# Tuning a nanobody against an RNase H domain protein

The starting design was a 125-residue nanobody, and the model could not place it anywhere on its target with confidence. That target was an RNase H type-1 domain-containing protein from Acereae, possibly just one domain of it. All structures and binding effects here were computed, not measured.

Target sequence: MADLKNCSIAWNPPAQEWIKLNVDGSRNPVLGTIAAGGVIRDHRKKWLSGFALNKGTDSVNEAEVWGIFEGLKLVWKEGHKKVVVESDSQNVVLLLTKTSSINHPLLSIIQACKDMIACDWSCHILHAYRETNRVDDGLACLGHSLDLGITIFKGPPSQIIGVLEDDFKGTSFARRVPIL

Starting nanobody: QVQLVESGGGSVQAGGSLRLSCAASGSILKIVSMGWFRQAPGKEREGVAALDILYGKTYYANSVKGRFTVSLDNAKNTVYLQMNSLKPEDTALYYCAANTNVPDDPLSSEEYNYWGQGTQVTVSA

Here is the predicted structure of the unmutated complex.
């Protein structure tokens, strides 16, 4: 077994002049639906916008990639030019940041994300641990019960107020990670 | 590609101050970290200070902590190193470096892909 250490992790705001977009996907095995959620916050931890996406039952697609696409469009529409996108899927982060995935089953949505990333802005896709990605997880879960398509939240819905306050307070979690 | 140009070096007496500047240009939208390194004659290059651009976090070598401050001017795409209480052992060629990936060790020179030409700092006793 590799040596492990305890790390204290928490959701952290972006630097001044940046915004952070946290995105998560969700699958409801009972309904057979996929959904995504995302939240945009600034360096003062202020809620700027949020969204939930109900993709319905006709897709086996990676919900998080769709969430990133819709989140990037929202960030762009709102005029932000410096964005950190966080996803708790290492596979999705790798897929969007490397140059060689032309045969992936989700090629068209992956390319659309890459096109948005390549726009005239500072846009970075990074991995975050799931413990620090709870607001967007809550929004993704809510998406299953909303109308098909995207729903925009100017203010936080009641379902995620608790986890939003945890992030604002800097609530931390212990995580054991390998020492390299 | 990314171009880094340092300035602000010079000679100063011990106890004095200098401010180094590093102007970044070119394909800078992908930069996530910038750092200052130094190399004295006959010694290995060592990390001095670094800045995480995405999260605003700063890092310092123990030998300079409390004396040096790294900062960023976003409007000018310029990183500064404010060096106070300078000592003769701070004499070195100072380099600015940048990276497009988040470094595991922000003060390790092996983490950085782009380098400036260096600016000389000389501190006399």
């Amino acid at each position: 077994m590799a040596d492990l250490k305890n790390c204290s992790i928490a959701w952290n705001p972006p630097a001044q002049e940046w915004i952070k977009l946290n995105v998560d996907g969700s699958r409801n095995p009972v309904l057979g639906t996929i959904a995504a959620g995302g939240v945009i916050r600034d360096h003062r931890k202020k809620w700027l916008s949020g969204f939930a996406l109900n993709k319905g039952t006709d897709s086996v697609n990676e919900a998080e990639v769709w969430g990133i696409f819709e989140g990037l469009k929202l960030v762009w529409k709102e005029g932000h030019k410096k964005v950190v996108v966080e996803s708790d899927s290492q596979n999705v982060v790798l897929l969007l940041t490397k140059t060689s995935s032309i045969n992936h089953p989700l090629l068209s949505i992956i390319q659309a994300c890459k096109d948005m990333i390549a726009c005239d802005w500072s846009c970075h896709i990074l991995h975050a641990y799931r413990e620090t990605n709870r607001v967007d997880d809550g929004l993704a879960c809510l998406g299953h019960s909303l109308d098909l398509g995207i729903t925009i939240f100017k203010g936080p819905p009641s379902q995620i107020i608790g986890v939003l306050e945890d992030d604002f307070k800097g609530t931390s979690f212990a995580r054991r990670v390998p020492i390299l | 590609q990314v171009q880094l140009v340092e300035s602000g070096g010079g000679s100063v007496q011990a106890g004095g101050s200098l401010r180094l500047s590093c102007a970044a240009s070119g394909s800078i939208l992908k930069i996530v970290s910038m750092g200052w390194f130094r190399q004295a004659p006959g010694k290995e290059r060592e990390g001095v200070a670094a800045l995480d651009i995405l999260y605003g976090k700063t890092y310092y070598a123990n030998s300079v902590k409390g004396r040096f401050t790294v900062s960023l001017d976003n409007a000018k795409n310029t990183v500064y190193l404010q060096m106070n209480s300078l000592k003769p052992e701070d004499t070195a060629l100072y380099y600015c470096a940048a990276n497009t990936n988040v470094p595991d060790d922000p003060l390790s020179s092996e983490e950085y892909n782009y380098w400036g030409q260096g600016t000389q700092v000389t501190v006399s006793a």

Residues are numbered sequentially along each chain, not by an antibody scheme. Each mutant was compared with the parent sequence, meaning the best design up to that point.

## The three CDR loops

I53M+L54H+Y55V, in CDR2, was predicted to be unfavorable for binding. Neither version settled into a reliable pose, so no contact could account for the difference.

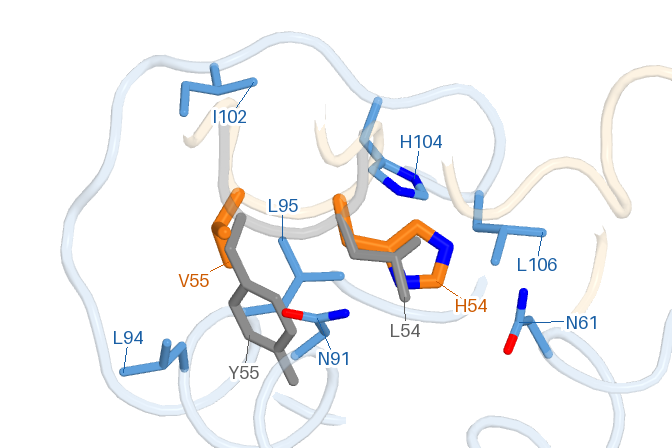
L54H and Y55V near target Asn61, Leu94 and His104, with the old binder laid onto the new pose, old side chains in gray, new ones in orange and target residues in blue. The close-ups each come from a single predicted structure, whose polar contacts are dashed; the discussion ignores those that don't recur across predictions.

With N113D, binding was likely to be poorer. The change added a negative charge to CDR3, and the binder's position remained uncertain.

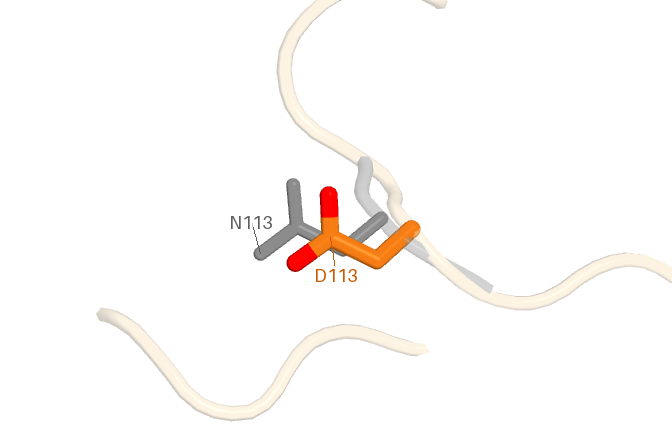
N113D, with no target residue close enough to draw.

After I31V+V32I+L54R, the binder was expected to bind more loosely. Shifting a methyl group between neighbors in CDR1 and adding a positive charge to CDR2 produced no clear docking site.

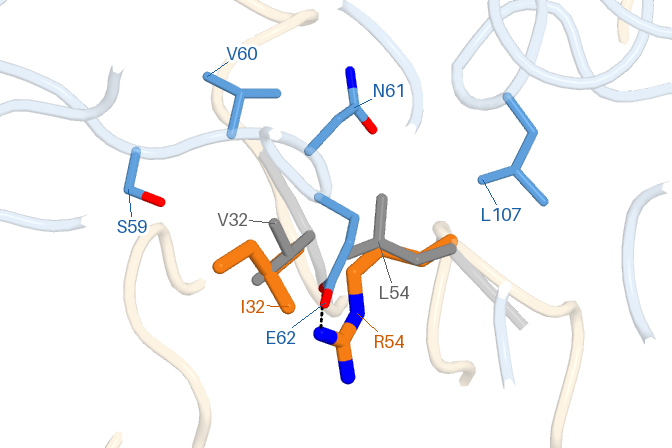
L54R and V32I near target Val60, Asn61 and Glu62, with the old binder laid onto the new pose.

Between the parent sequence and V32P+Y55R+G56L, the better predicted binder was the parent. Gaining a proline and losing a glycine both restrict the backbone, but without a dependable pose, the cause stayed unknown.

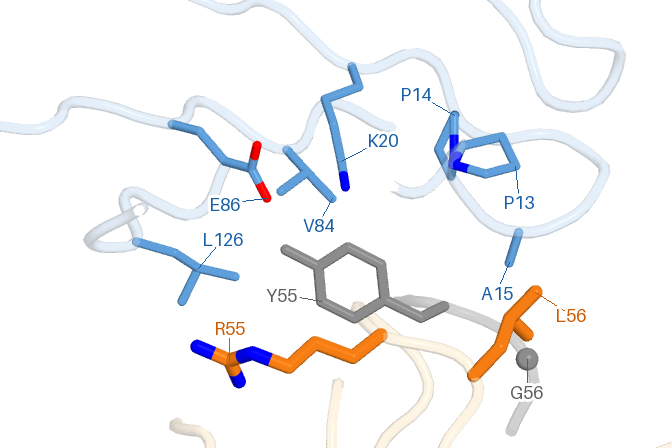
Y55R and G56L near target Lys20, Val84, Glu86 and Leu126.

The computed outcome of Y55R alone was also a loss. Trading this CDR2 aromatic ring for a flexible, charged chain left the binder unplaced.

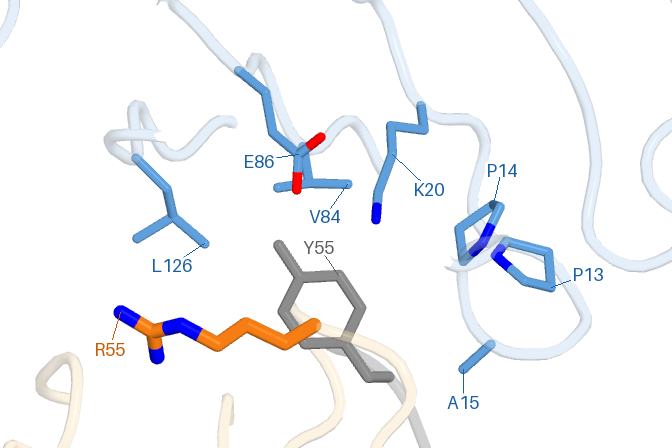
Y55R near target Lys20, Val84, Glu86 and Leu126.

L29I+K30E+Y55I was modelled as unfavorable for binding. It reversed a charge in CDR1 and put branched side chains in CDR1 and CDR2, again with no trustworthy contacts.

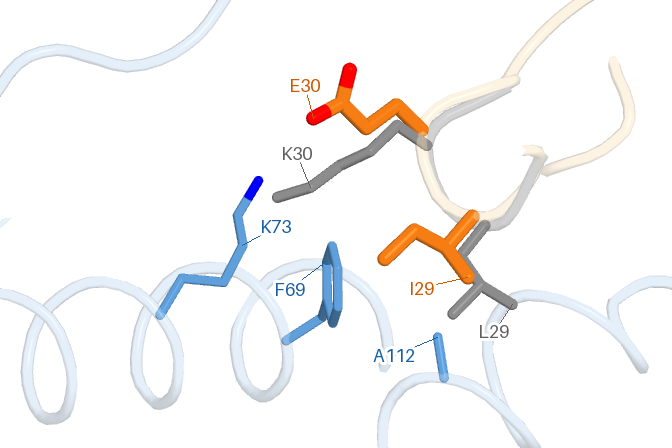
L29I and K30E near target Phe69, Lys73 and Ala112, with the old binder laid onto the new pose.

With S33A, binding was predicted to be poorer. Removing this CDR1 hydroxyl did nothing to resolve the pose.

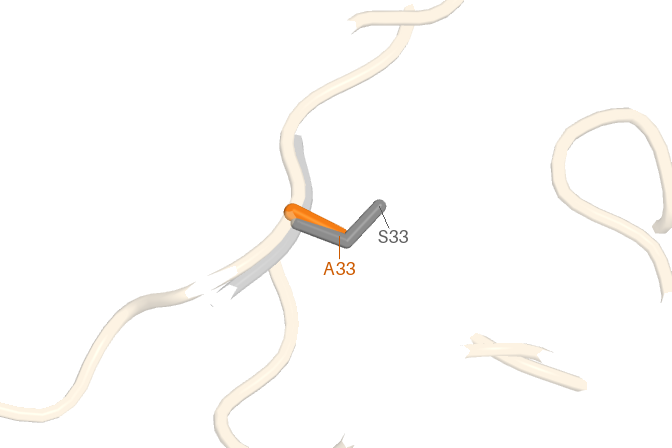
S33A, with no target residue close enough to draw.

After V32A, the binder was expected to bind far more tightly, and this mutant became the parent sequence. It now had a defined pose, with Ala32 in CDR1 just grazing His124 on a target strand. So light a contact hardly explained the gain. More plausibly, the smaller side chain let the loop approach the strand or adopt a shape that suited it. That would fit the earlier isoleucine and proline here, though both came with other changes.

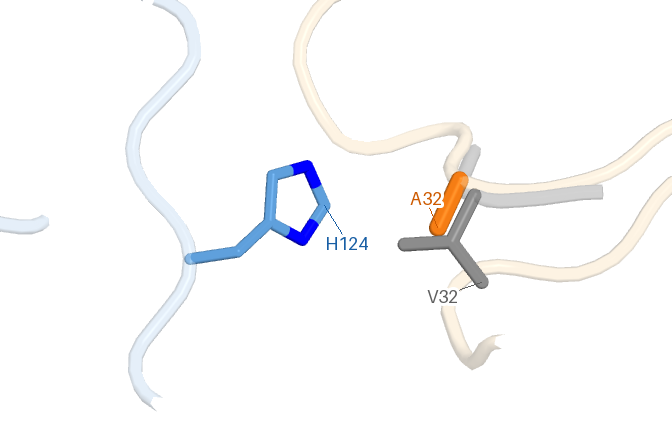
V32A beside target His124.

## CDR2 and its surroundings

Between the parent sequence and L54P+Y55L+K57T, the better predicted binder was the mutant, and all three changes were carried forward. Like the leucine before it, Pro54 lay against target Trp18, Val84 and His124 and made a backbone-to-backbone hydrogen bond with Ala15. Tyr55 had rested on target Lys20 and Leu126 and hydrogen-bonded to Glu86, whereas Leu55 settled on the nonpolar Val84 and Leu126. Position 57 made no lasting contact either way.

Elsewhere, binder Ala32 now packed against His124, and binder Lys30 gained contact with Ala118 and a hydrogen bond to the Cys119 backbone. Binder Asn74 lost its hydrogen bond to target Lys82. A stiffer CDR2 and a closer nonpolar fit may have helped, but no single change could be credited.

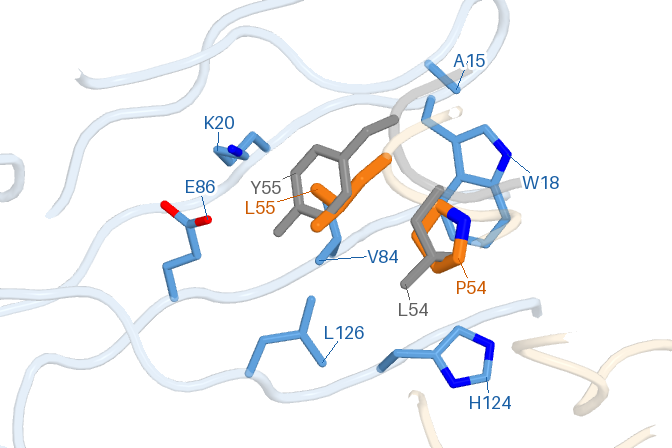
L54P and Y55L among target Ala15, Trp18, Lys20, Val84, Glu86, His124 and Leu126.

## CDR3 and the end of CDR1

The computed outcome of T100L was essentially no change, so the parent sequence stayed. Threonine and leucine at this CDR3 position both only brushed target His124. Binder Lys30 lost its packing on Ala118 at no evident cost.

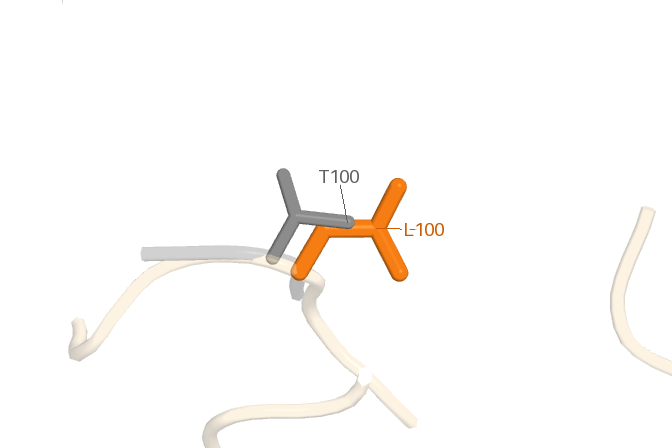
T100L, with no target residue close enough to draw.

S109P was predicted to be about neutral for binding and was not kept. Neither residue at this CDR3 position made steady contact with the target.

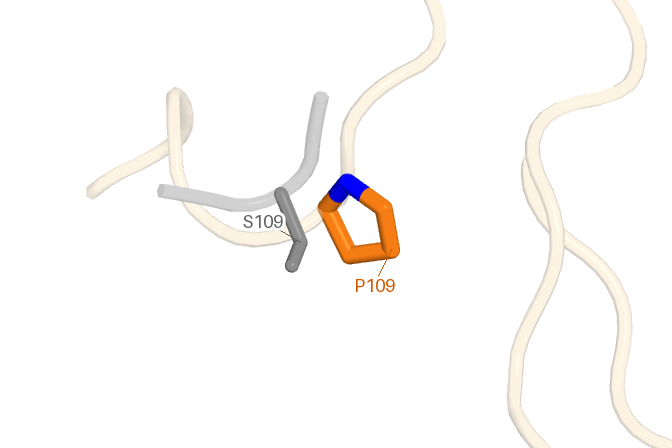
S109P, with no target residue close enough to draw.

With S33A, now tried on the docked design, binding was likely to be comparable, and the serine stayed. Neither side chain engaged the target consistently. The same change had been unfavorable in the starting design, a reminder that effects depend on the surrounding sequence.

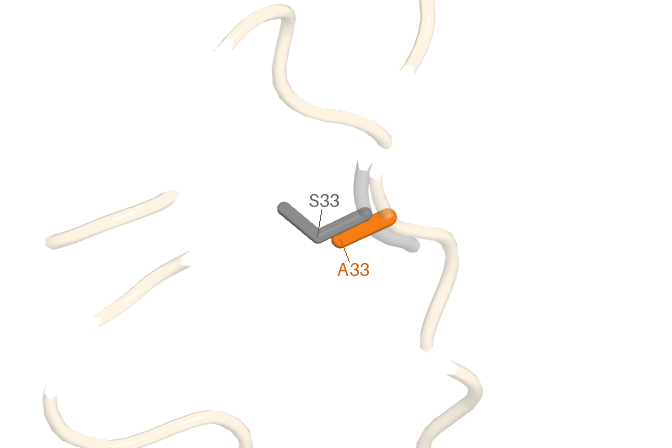
S33A, with no target residue near enough to show.

## Where the loops met the target

After K30L+I31T+L55F, the binder was expected to bind far more loosely. It lost its defined pose altogether. In the parent sequence, Lys30 had hydrogen-bonded to the backbone of target Ile117, Cys119 and Trp121, where a helix gives way to a loop. Lysine's charged amine suits exposed carbonyls in such a spot, and leucine has no equivalent. That was a plausible cause, but Ile31 had also grazed His124 and Leu55 had sat on Val84 and Leu126, so their replacements may have contributed.

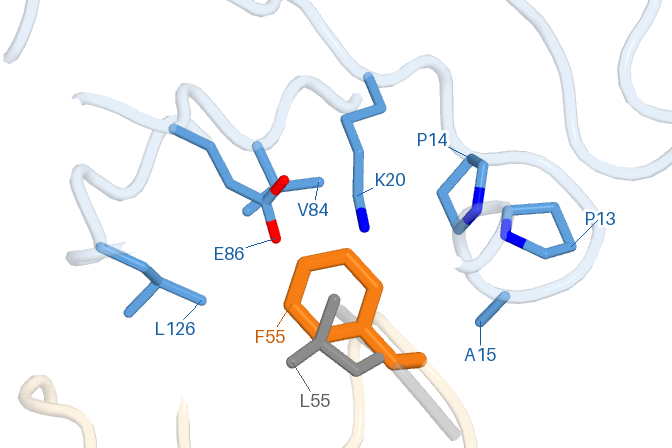
L55F near target Lys20, Val84, Glu86 and Leu126, with the mutant laid onto the earlier design's pose.

Between the parent sequence and L29F+T100S+N101V, the better predicted binder was the parent. Phe29 kept leucine's packing on target Asp120 and its backbone hydrogen bond to Ser122, and also reached Trp121. Ser100 gained a backbone hydrogen bond to His124, position 101 stayed out of steady contact, and Lys30 slipped off Ala118. These largely added contacts did not explain the loss.

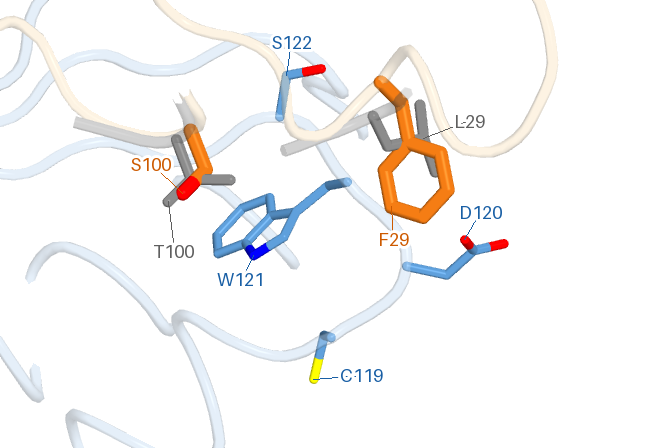
L29F and T100S, shown with target Cys119, Asp120, Trp121 and Ser122.

The computed outcome of P54I was a loss. Isoleucine kept proline's contacts with target Ala15, Trp18, Val84 and His124, but other binder residues shifted. Lys30 came off Ala118, Ala32 off His124 and Leu55 off Val84, while Asn74 regained its bond to Lys82. This resembled the earlier arrangement with Leu54, suggesting that proline's compact, rigid ring helped seat the neighboring residues.

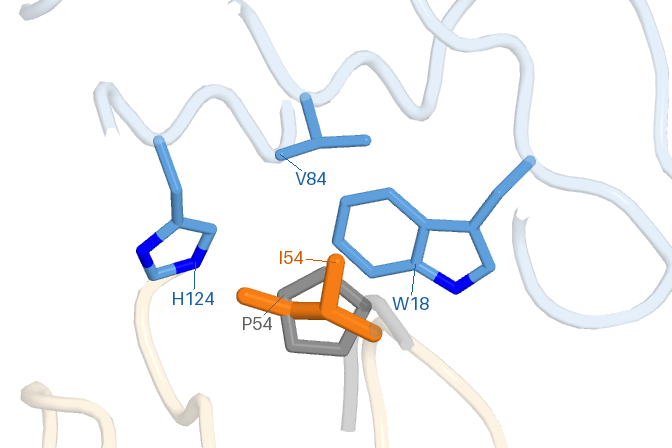
P54I against target Trp18, Val84 and His124.

L29N+M34Y+T100L was predicted to be favorable for binding and became the parent sequence. Leu29 had merely leaned on target Asp120, whereas Asn29 hydrogen-bonded to it and kept the backbone bond to Ser122. An amide is a natural partner for a carboxylate. Leu100 gained a backbone hydrogen bond to His124, position 34 made no steady contact before or after, and Lys30 lost its packing on Ala118. T100L alone had been neutral, which made Asn29 an appealing explanation, though Tyr34 could have acted indirectly.

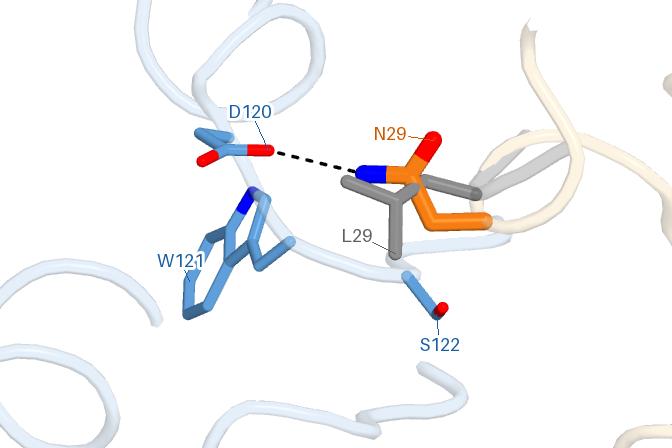
L29N beside target Asp120, Trp121 and Ser122.

With K30V+I53W+V102Y, binding was likely to be far poorer. The binder moved to a different pose. Val30 could not make lysine's side-chain hydrogen bonds and only skimmed target Cys119. Position 53 left Trp18 for Asp115 and Cys119, while position 102 left Leu126 for Lys73 and Trp76, with a backbone hydrogen bond to Lys77. The missing amine, the larger rings or both may have dislodged the binder.

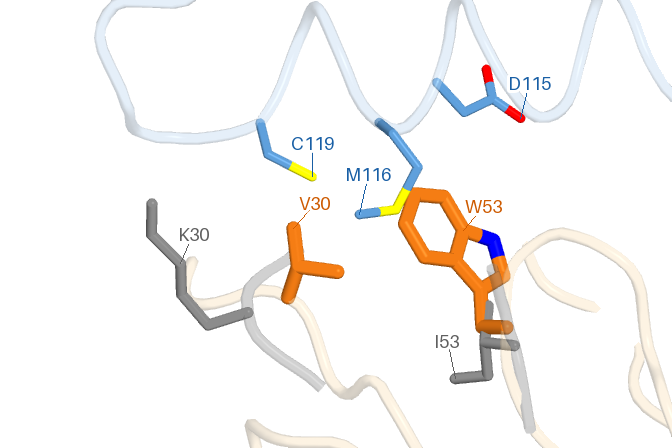
K30V and I53W near target Asp115, Met116 and Cys119, with the old binder laid onto the new pose.

After N29L+L55Y+N99A, the binder was expected to bind more loosely. Leu29 kept the Ser122 backbone bond but swapped the hydrogen bond to target Asp120 for packing on Asp120 and Trp121. Leu55 had by now touched only Leu126, and Tyr55 added Lys20, Val84 and a hydrogen bond to Glu86. Position 99 had no steady contact in either form, and Leu100 lost its bond to His124. The result was consistent with a preference for Asn29 and Leu55, without isolating either.

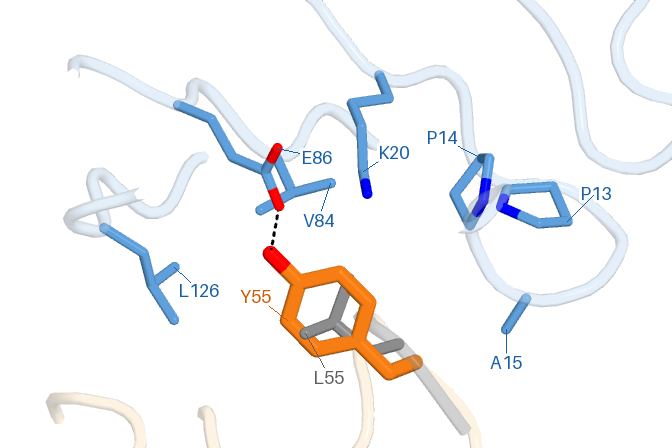
L55Y near target Lys20, Val84, Glu86 and Leu126.

## The interface as a whole

The best design combined L29N+V32A+M34Y+L54P+Y55L+K57T+T100L. It had a confidently modelled interface and far better predicted binding than the start.

Final nanobody: QVQLVESGGGSVQAGGSLRLSCAASGSINKIASYGWFRQAPGKEREGVAALDIPLGTTYYANSVKGRFTVSLDNAKNTVYLQMNSLKPEDTALYYCAANLNVPDDPLSSEEYNYWGQGTQVTVSA

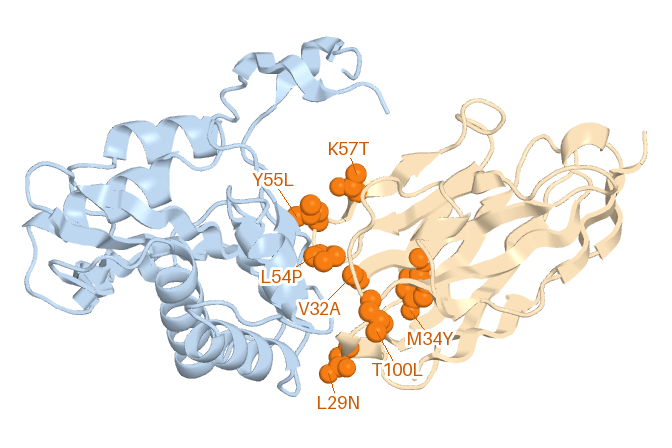
The whole final complex, with the target in pale blue, the binder in pale orange and side chains that differ from the start as orange spheres.

Along the target's stretch from Ile117 to Ser122, the predictions favored polar partners in CDR1: Asn29 for Asp120, and Lys30 for the backbone of Ile117, Cys119 and Trp121. Beside His124 they favored a small side chain at binder position 32, where alanine gave the clearest single gain. Backbone hydrogen bonds from binder positions 29, 54 and 100 to target Ser122, Ala15 and His124 further anchored the pose.

On the neighboring, largely nonpolar patch, the predictions favored modest aliphatic residues: binder Ile53 on Trp18, Pro54 on Trp18, Val84 and His124, and Leu55 and Val102 on Leu126. They disfavored isoleucine at 54. They also disfavored mutants that replaced Lys30 or introduced aromatic rings at 29, 53, 55 or 102, although those changes always came in combinations.